# Side-chain swaps in a nanobody designed against a DUF2116 family Zn-ribbon protein

Target sequence: MERFCLDCNLPLKGRADQKFCSQHCRNNYNNDHKDPQQDPVKAINKILRKNREILKKLNPDGKTKISKQHLLATGFRFDYFTHLYQNKKGNTYHFCYEYGYLSLENEEYLLVTEYKGLMISL

Starting nanobody sequence: QVQLQESGGGLVQAGGSLRLSCAASGHTYSIAGVGWFRQAPGKEREFVGAIRLRDGSTSYADSVKDRFTISRDNAKNTVYLEMNNLKPEDTAVYYCAAAVFDFALLTGEDDYEYWGQGTQVTVSS

Co-folded model of the target and the binder:
């Protein structure tokens, strides 16, 4: 029986009664079931954080190619990102914090990781 | 908006040593890795080695492994390529390159956004 995290929708490993892959996911799920229309900043931040966690789990080595359909199946929201990066060749990367993605020609995405964003804030 | 400047090239006898420098300027906080490539006359540019700036881990092409060492001086924003036991086959223009993204392996030319102008290394027999 395949089980999925109620928050991030990634596969679960472990006990049969486990509903979340982490305490972060459990807390985020509980916050999502409050009325989000009263605080749109919180609602958008939850989407961005969920996107970030999806990209992080899919890209442990910093460079991963993935199909659009697989990324959509995780519940990823392409319309929510924190910033863009355009390289010299004109390729535009979208980022959810330090984790990014680039659309490729064959309905695929290249997942990347930015180093500077976290180190600059120290 | 990162500029790279190689230095330290020149003429050396076989068996000798050279240290190349790659000085970075501009938005250097945006660099996640530095690689070295070389191009001999009439040949395609080839990977020599790289350093991942997050953890300092290094990788090398098989042809230079155990003879070449990459190191860094963060205070000077400089990466070095120390080349020992040089052979005539090492004769080439050497380029340093900077990657923006933090890849676990940095062996492909397409991994690098910024490139230096190159420095000539000539190894005489």
């Amino acid at each position: 029986m395949e089980r999925f995290c109620l928050d991030c929708n990634l596969p679960l490993k472990g006990r049969a009664d486990q509903k979340f892959c982490s305490q972060h996911c459990r807390n985020n799920y509980n916050n999502d079931h409050k009325d989000p229309q009263q605080d749109p900043v919180k609602a958008i931040n939850k989407i961005l954080r969920k996107n970030r966690e999806i990209l992080k789990k899919l890209n442990p080595d910093g460079k991963t190619k993935i199909s659009k359909q697989h990324l959509l199946a995780t519940g990823f929201r392409f319309d929510y990102f924190t910033h863009l990066y355009q390289n010299k060749k004109g390729n535009t990367y979208h980022f959810c914090y330090e984790y990014g993605y680039l659309s490729l020609e064959n309905e695929e995405y290249l997942l990347v990781t930015e180093y500077k964003g976290l180190m600059i804030s120290l | 908006q990162v500029q790279l400047q190689e230095s330290g090239g020149g003429l050396v006898q076989a068996g000798g040593s050279l240290r190349l420098s790659c000085a970075a300027s501009g938005h250097t906080y945006s660099i996640a890795g530095v690689g070295w490539f070389r191009q001999a006359p009439g040949k395609e540019r080839e990977f020599v080695g790289a350093i991942r700036l997050r953890d300092g881990s290094t990788s090398y092409a098989d042809s230079v492994k155990d003879r070449f060492t990459i190191s860094r001086d963060n205070a000077k924003n400089t990466v070095y390529l120390e080349m020992n036991n040089l052979k005539p086959e090492d004769t080439a223009v050497y380029y340093c390159a900077a990657a923006v993204f933090d890849f676990a392996l940095l062996t492909g030319e397409d991994d690098y956004e910024y490139w230096g102008q190159g420095t000539q290394v000539t190894v005489s027999s």

The target was a DUF2116 family Zn-ribbon domain-containing protein from Sphingobacteriaceae, or possibly one domain of it. The site comprised strand residues, including Y85, N87, Y93, F95, V112 and T113, loops carrying D61, G62, K63, K88, E114 and Y115, and a helical stretch around I120. The starting nanobody engaged it mainly through CDR3.

All structures were computed, and every verdict on binding came from a predicted interface score rather than a measurement. Numbering is sequential along each chain, and residues below belong to the binder unless assigned to the target.

## L53->W and A104->K

The variant carrying L53->W and A104->K was superior to the starting design by the score and became the running best. In CDR2, L53 had only grazed target Y115, whereas W53 rested against it. In CDR3, K104 kept alanine's packing and backbone hydrogen bond with target D61 and added a salt bridge to it. The broader aromatic surface, the charge pairing or both may have helped.

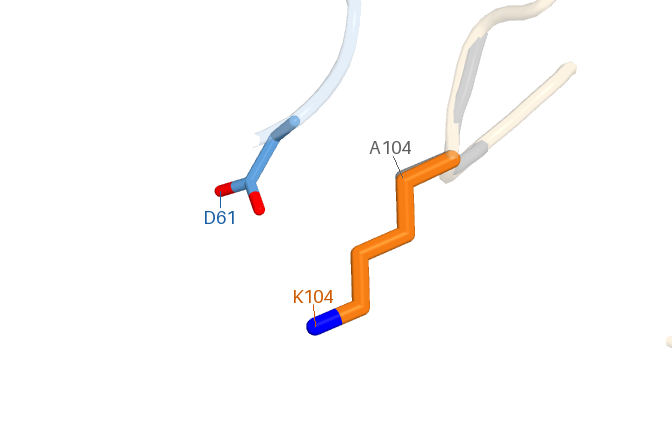
A104->K beside target D61, with the old side chain in gray, the new one in orange and target residues in blue. Here and below, any dashes link polar atoms that lie close in one sampled model; the text follows the consensus of the predictions, so the two can differ.

## W53->L and E113->D

Reverting W53->L alongside E113->D gave a variant inferior to the running best. In CDR3, E113 had hydrogen-bonded to target Y85 and the backbone of target K88, while lying against target N87 and K88. D113 only brushed that lysine, suggesting that aspartate was too short. L53 contacted target Y115 and M119, although the reversion may also have had a cost.

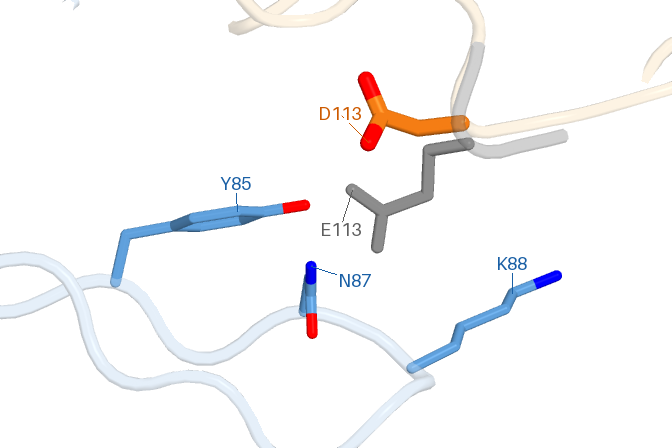
E113->D with target Y85, N87 and K88.

## F103->D and Y114->Q

By the score, the CDR3 pair F103->D and Y114->Q was far inferior. F103 had covered target G62, K63 and V112, of which D103 reached only K63. Q114 replaced packing against target K88 with a hydrogen bond. Elsewhere, Y29 gained contact with target L118, but K104 lost its backbone hydrogen bond to target D61. Putting a charge in place of a hydrophobic ring may have unsettled the loop.

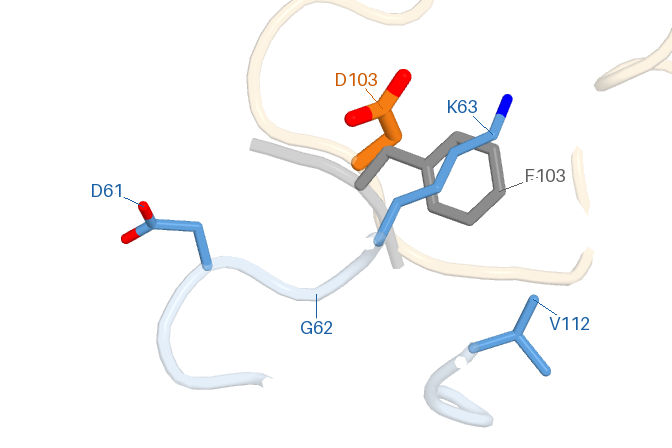
F103->D among target D61, G62, K63 and V112.

## F103->W and E113->Y

Combining F103->W with E113->Y proved far inferior. The variant could not be placed reliably on the target, so its contacts were unknown. Tryptophan may have crowded the space near target G62, K63 and V112, and tyrosine may have failed to reproduce the hydrogen bonds of E113.

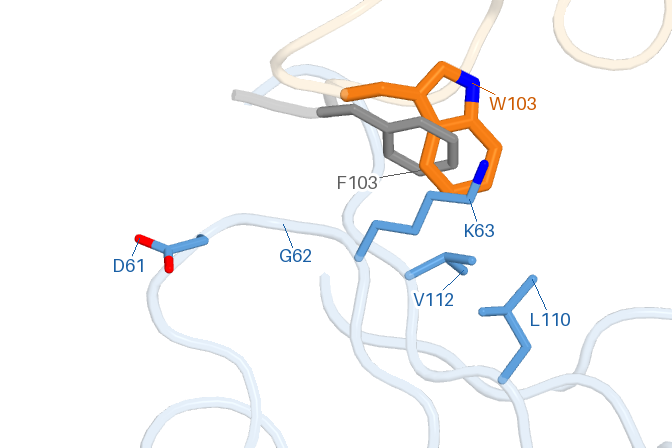
F103->W with target D61, G62, K63, L110 and V112.

## Y29->N and D102->G

Y29->N with D102->G was also far inferior by the score, and its modelled position was uncertain. Y29 in CDR1 had only skimmed the target in the running best. D102 in CDR3 had lain against target Y115 and formed a backbone hydrogen bond with target T113. Glycine can still form such a bond, but its flexibility might have loosened the pairing.

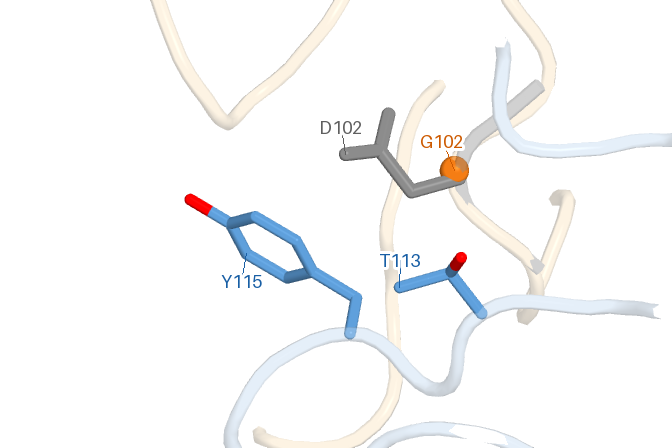
D102->G beside target T113 and Y115.

## Y29->G and S30->R

The CDR1 swaps Y29->G and S30->R made a superior variant, and both were carried forward. S30 had scarcely reached target Y115, whereas the longer R30 lay against target Y85 and I120. Position 29 remained at the margin of the interface. Arginine's reach offered a plausible explanation, though glycine could also have let the loop adjust.

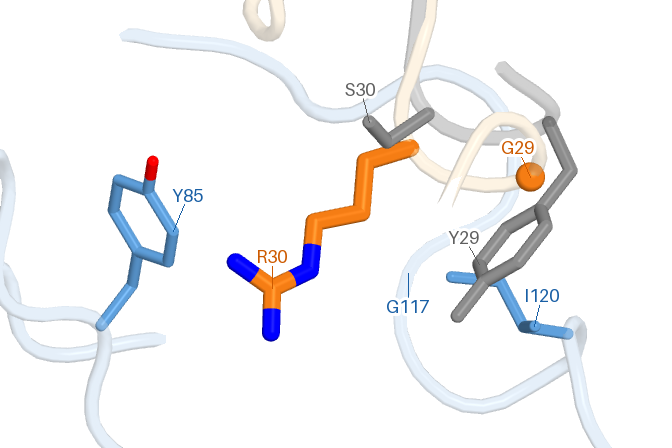
S30->R and Y29->G with target Y85, G117 and I120.

## R54->L and K104->R

Against the new running best, R54->L plus K104->R was far inferior. L54 in CDR2 still met target Y115, and A32 gained contact with the same ring. R104 preserved the packing and backbone bond with target D61 and formed a salt bridge that K104 lacked in the running best's model. These contacts did not explain the decline.

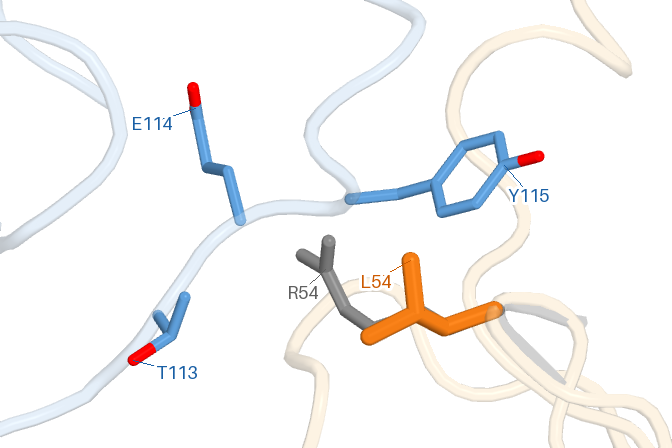
R54->L near target T113, E114 and Y115.

## A32->S and E113->V

A far inferior variant resulted from A32->S and E113->V, with no trustworthy arrangement of the complex. A32 in CDR1 had made only glancing contact with target Y115. Valine's short, nonpolar side chain cannot supply the hydrogen bonds that E113 made to target Y85 and K88, making that swap the likelier cause, though it was not isolated.

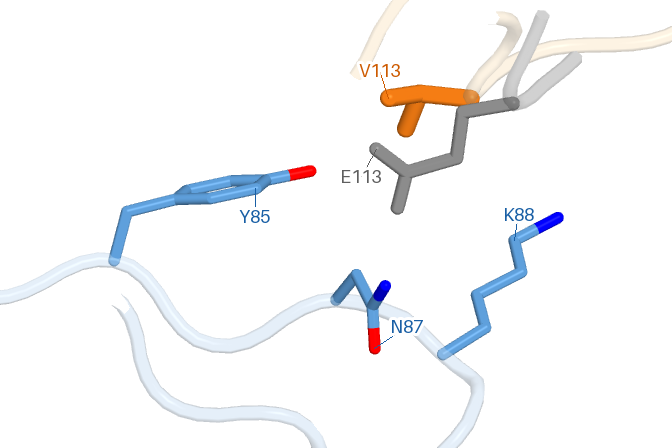
E113->V with target Y85, N87 and K88.

## F101->W and D102->E

F101->W together with D102->E was far inferior by the score. In CDR3, F101 had nestled among target Y85, Y93, F95 and V112, a largely aromatic patch suited to a phenyl ring, while D102 adjoined target T113 and Y115. The variant's contacts could not be assigned with confidence. Both swaps preserved chemical class but added bulk, perhaps more than this segment could accommodate.

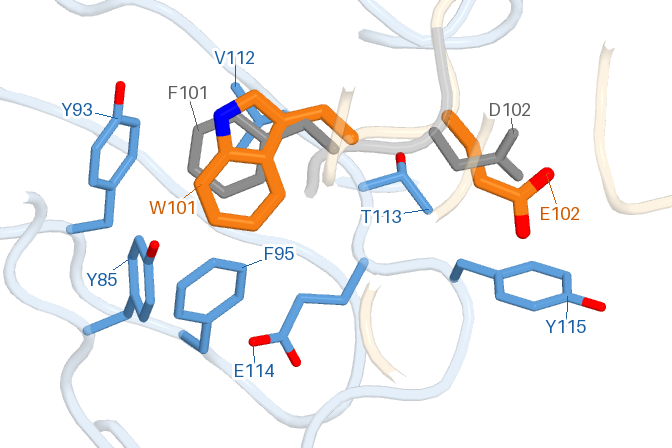
F101->W and D102->E with target Y85, Y93, F95 and V112 through Y115.

## W53->Y and E113->W

The pair W53->Y and E113->W left the design far inferior to the running best. Y53 maintained contact with target Y115. W113 lay against target Y85, N87 and Y93 but made neither of glutamate's hydrogen bonds. V100 and F101 also lost contact with target Y85, and Y114 with target K88, suggesting that the bulky indole displaced its neighbours.

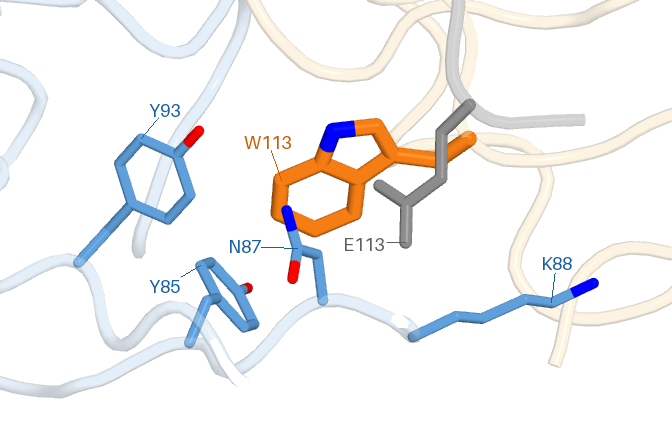
E113->W among target Y85, N87, K88 and Y93.

## I31->L and D111->L

With I31->L and D111->L, the variant was far inferior. Either side chain at CDR1 position 31 merely grazed target Y115. In CDR3, L111 still touched target K63 but could not form aspartate's salt bridge. D110 took up a bridge to that lysine, which apparently did not compensate.

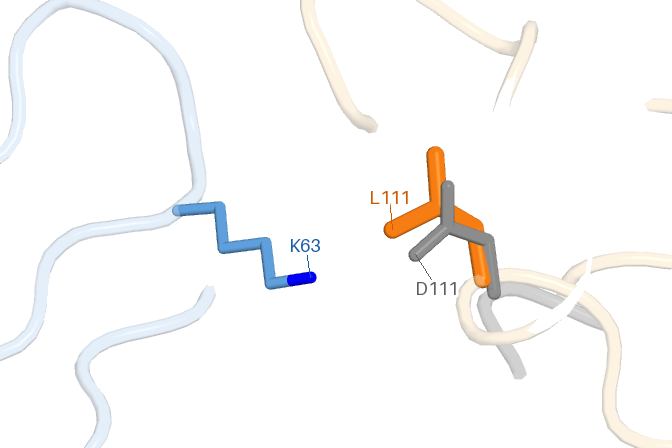
D111->L beside target K63.

## R54->Y and V100->R

The score placed R54->Y with V100->R as far inferior. R100 in CDR3 retained valine's contact with target Y85 and added a salt bridge to target E114. However, E113 lost its packing and hydrogen bond with target K88, and Y54 largely withdrew from target Y115. These losses may have outweighed the new charge pair.

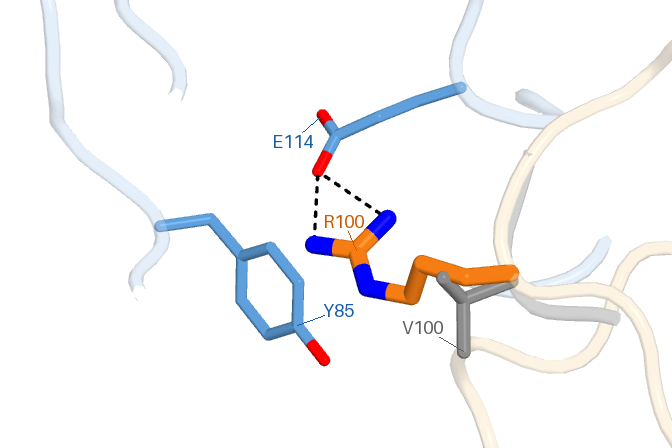
V100->R with target Y85 and E114.

## R54->K and D102->N

R54->K and D102->N together were far inferior by the score. K54 stayed against target Y115, as arginine had. N102 kept its packing and backbone bond with target T113 but lost contact with target Y115. So modest a change only partly explained the result; aspartate's charge or arginine's guanidinium group may have mattered.

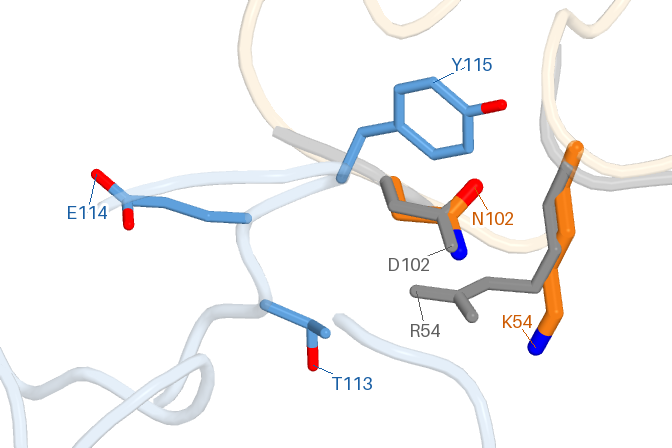
D102->N and R54->K with target T113, E114 and Y115.

## I31->V and R54->V

The I31->V and R54->V variant was inferior to the running best. Position 31 stayed peripheral, while V54 hardly reached target Y115, against which arginine had rested. A32 gained contact with that tyrosine, apparently too little to offset the shorter side chains.

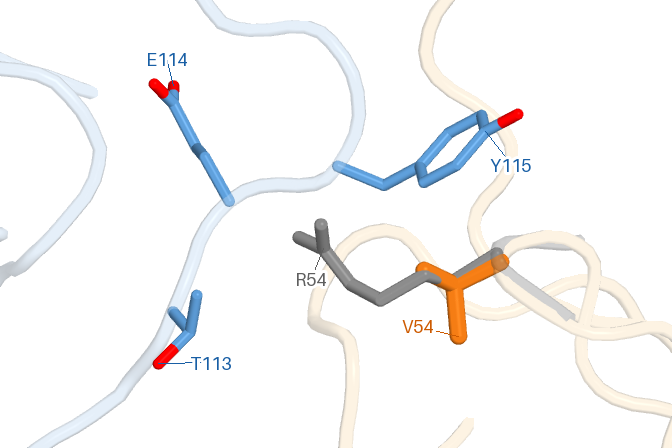
R54->V near target T113, E114 and Y115.

## K104->H and E113->Q

Introducing K104->H and E113->Q produced a far inferior variant, whose placement on the target was unreliable. Histidine is mostly neutral and less suited than lysine to pairing with target D61. Glutamine keeps glutamate's length but loses its charge, potentially weakening the hydrogen bonds to target Y85 and K88. Either swap could have been responsible.

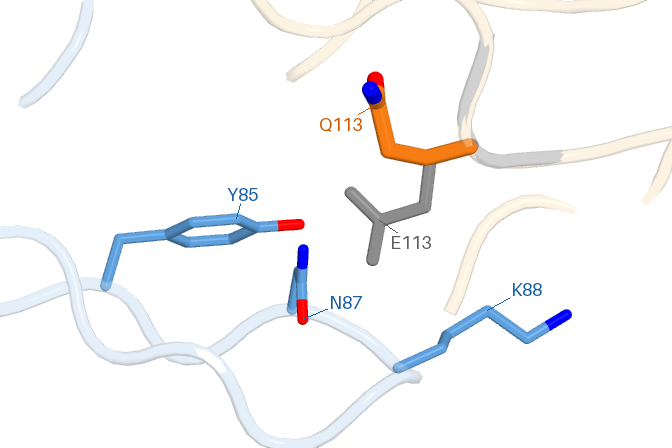
E113->Q, laid onto the earlier design's pose, with target Y85, N87 and K88.

## F103->I and E109->P

The CDR3 swaps F103->I and E109->P were superior by the score and entered the running best. I103 retained contact with target K63 but gave up target G62 and V112. Position 109 had no consistent target contact before or after. The contacts did not account for the gain, although proline might have stiffened the loop in a favorable shape.

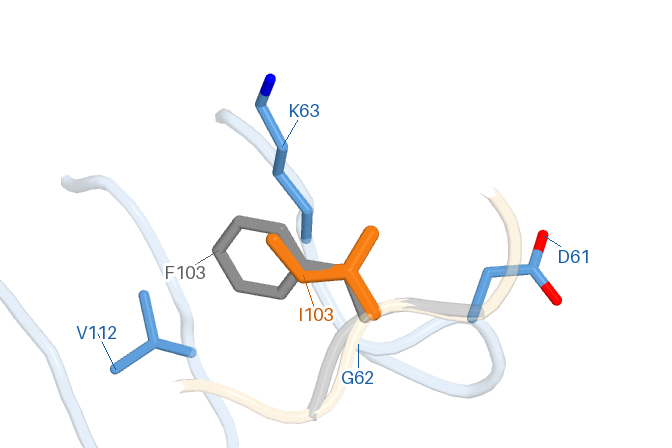
F103->I among target D61, G62, K63 and V112.

## The resulting design

The overall best carried Y29->G, S30->R, L53->W, F103->I, A104->K and E109->P. It was far superior to the start by the score, and its interface was predicted with confidence. In this model, R30 lay against target Y85 and formed a salt bridge with target E114, and K104 again bridged to target D61.

Final sequence: QVQLQESGGGLVQAGGSLRLSCAASGHTGRIAGVGWFRQAPGKEREFVGAIRWRDGSTSYADSVKDRFTISRDNAKNTVYLEMNNLKPEDTAVYYCAAAVFDIKLLTGPDDYEYWGQGTQVTVSS

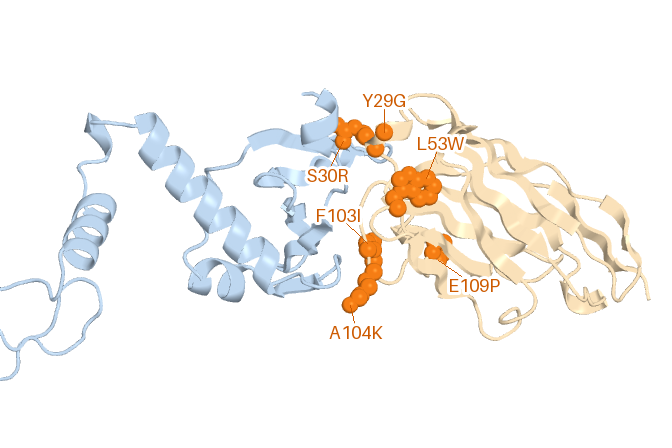
The whole final complex, with the target in pale blue, the binder in pale orange and side chains differing from the start as orange spheres.

## What this target wants from a binder

The predictions favored an interface carried by CDR3, with phenylalanine at 101 in the target's aromatic patch and aspartate at 102 paired through its backbone with target T113. Glutamate at 113 supplied the reach and hydrogen bonds for target Y85 and K88, which V100 and Y114 respectively also contacted. Complementary charges suited the nearby loop, with K104 facing target D61 and D111 facing target K63. Position 103 accommodated the hydrophobic isoleucine or phenylalanine. Outside CDR3, the favored design set W53 and R54 against target Y115 and the long, basic R30 near target Y85 and E114.

The predictions disfavored every variant that replaced E113, D102 or R54, even conservatively. They also argued against tryptophan at 101 or 103, aspartate at 103, leucine at 111, and gaining a salt bridge at the expense of existing contacts. Because all swaps came in pairs, these preferences for individual positions remain inferences.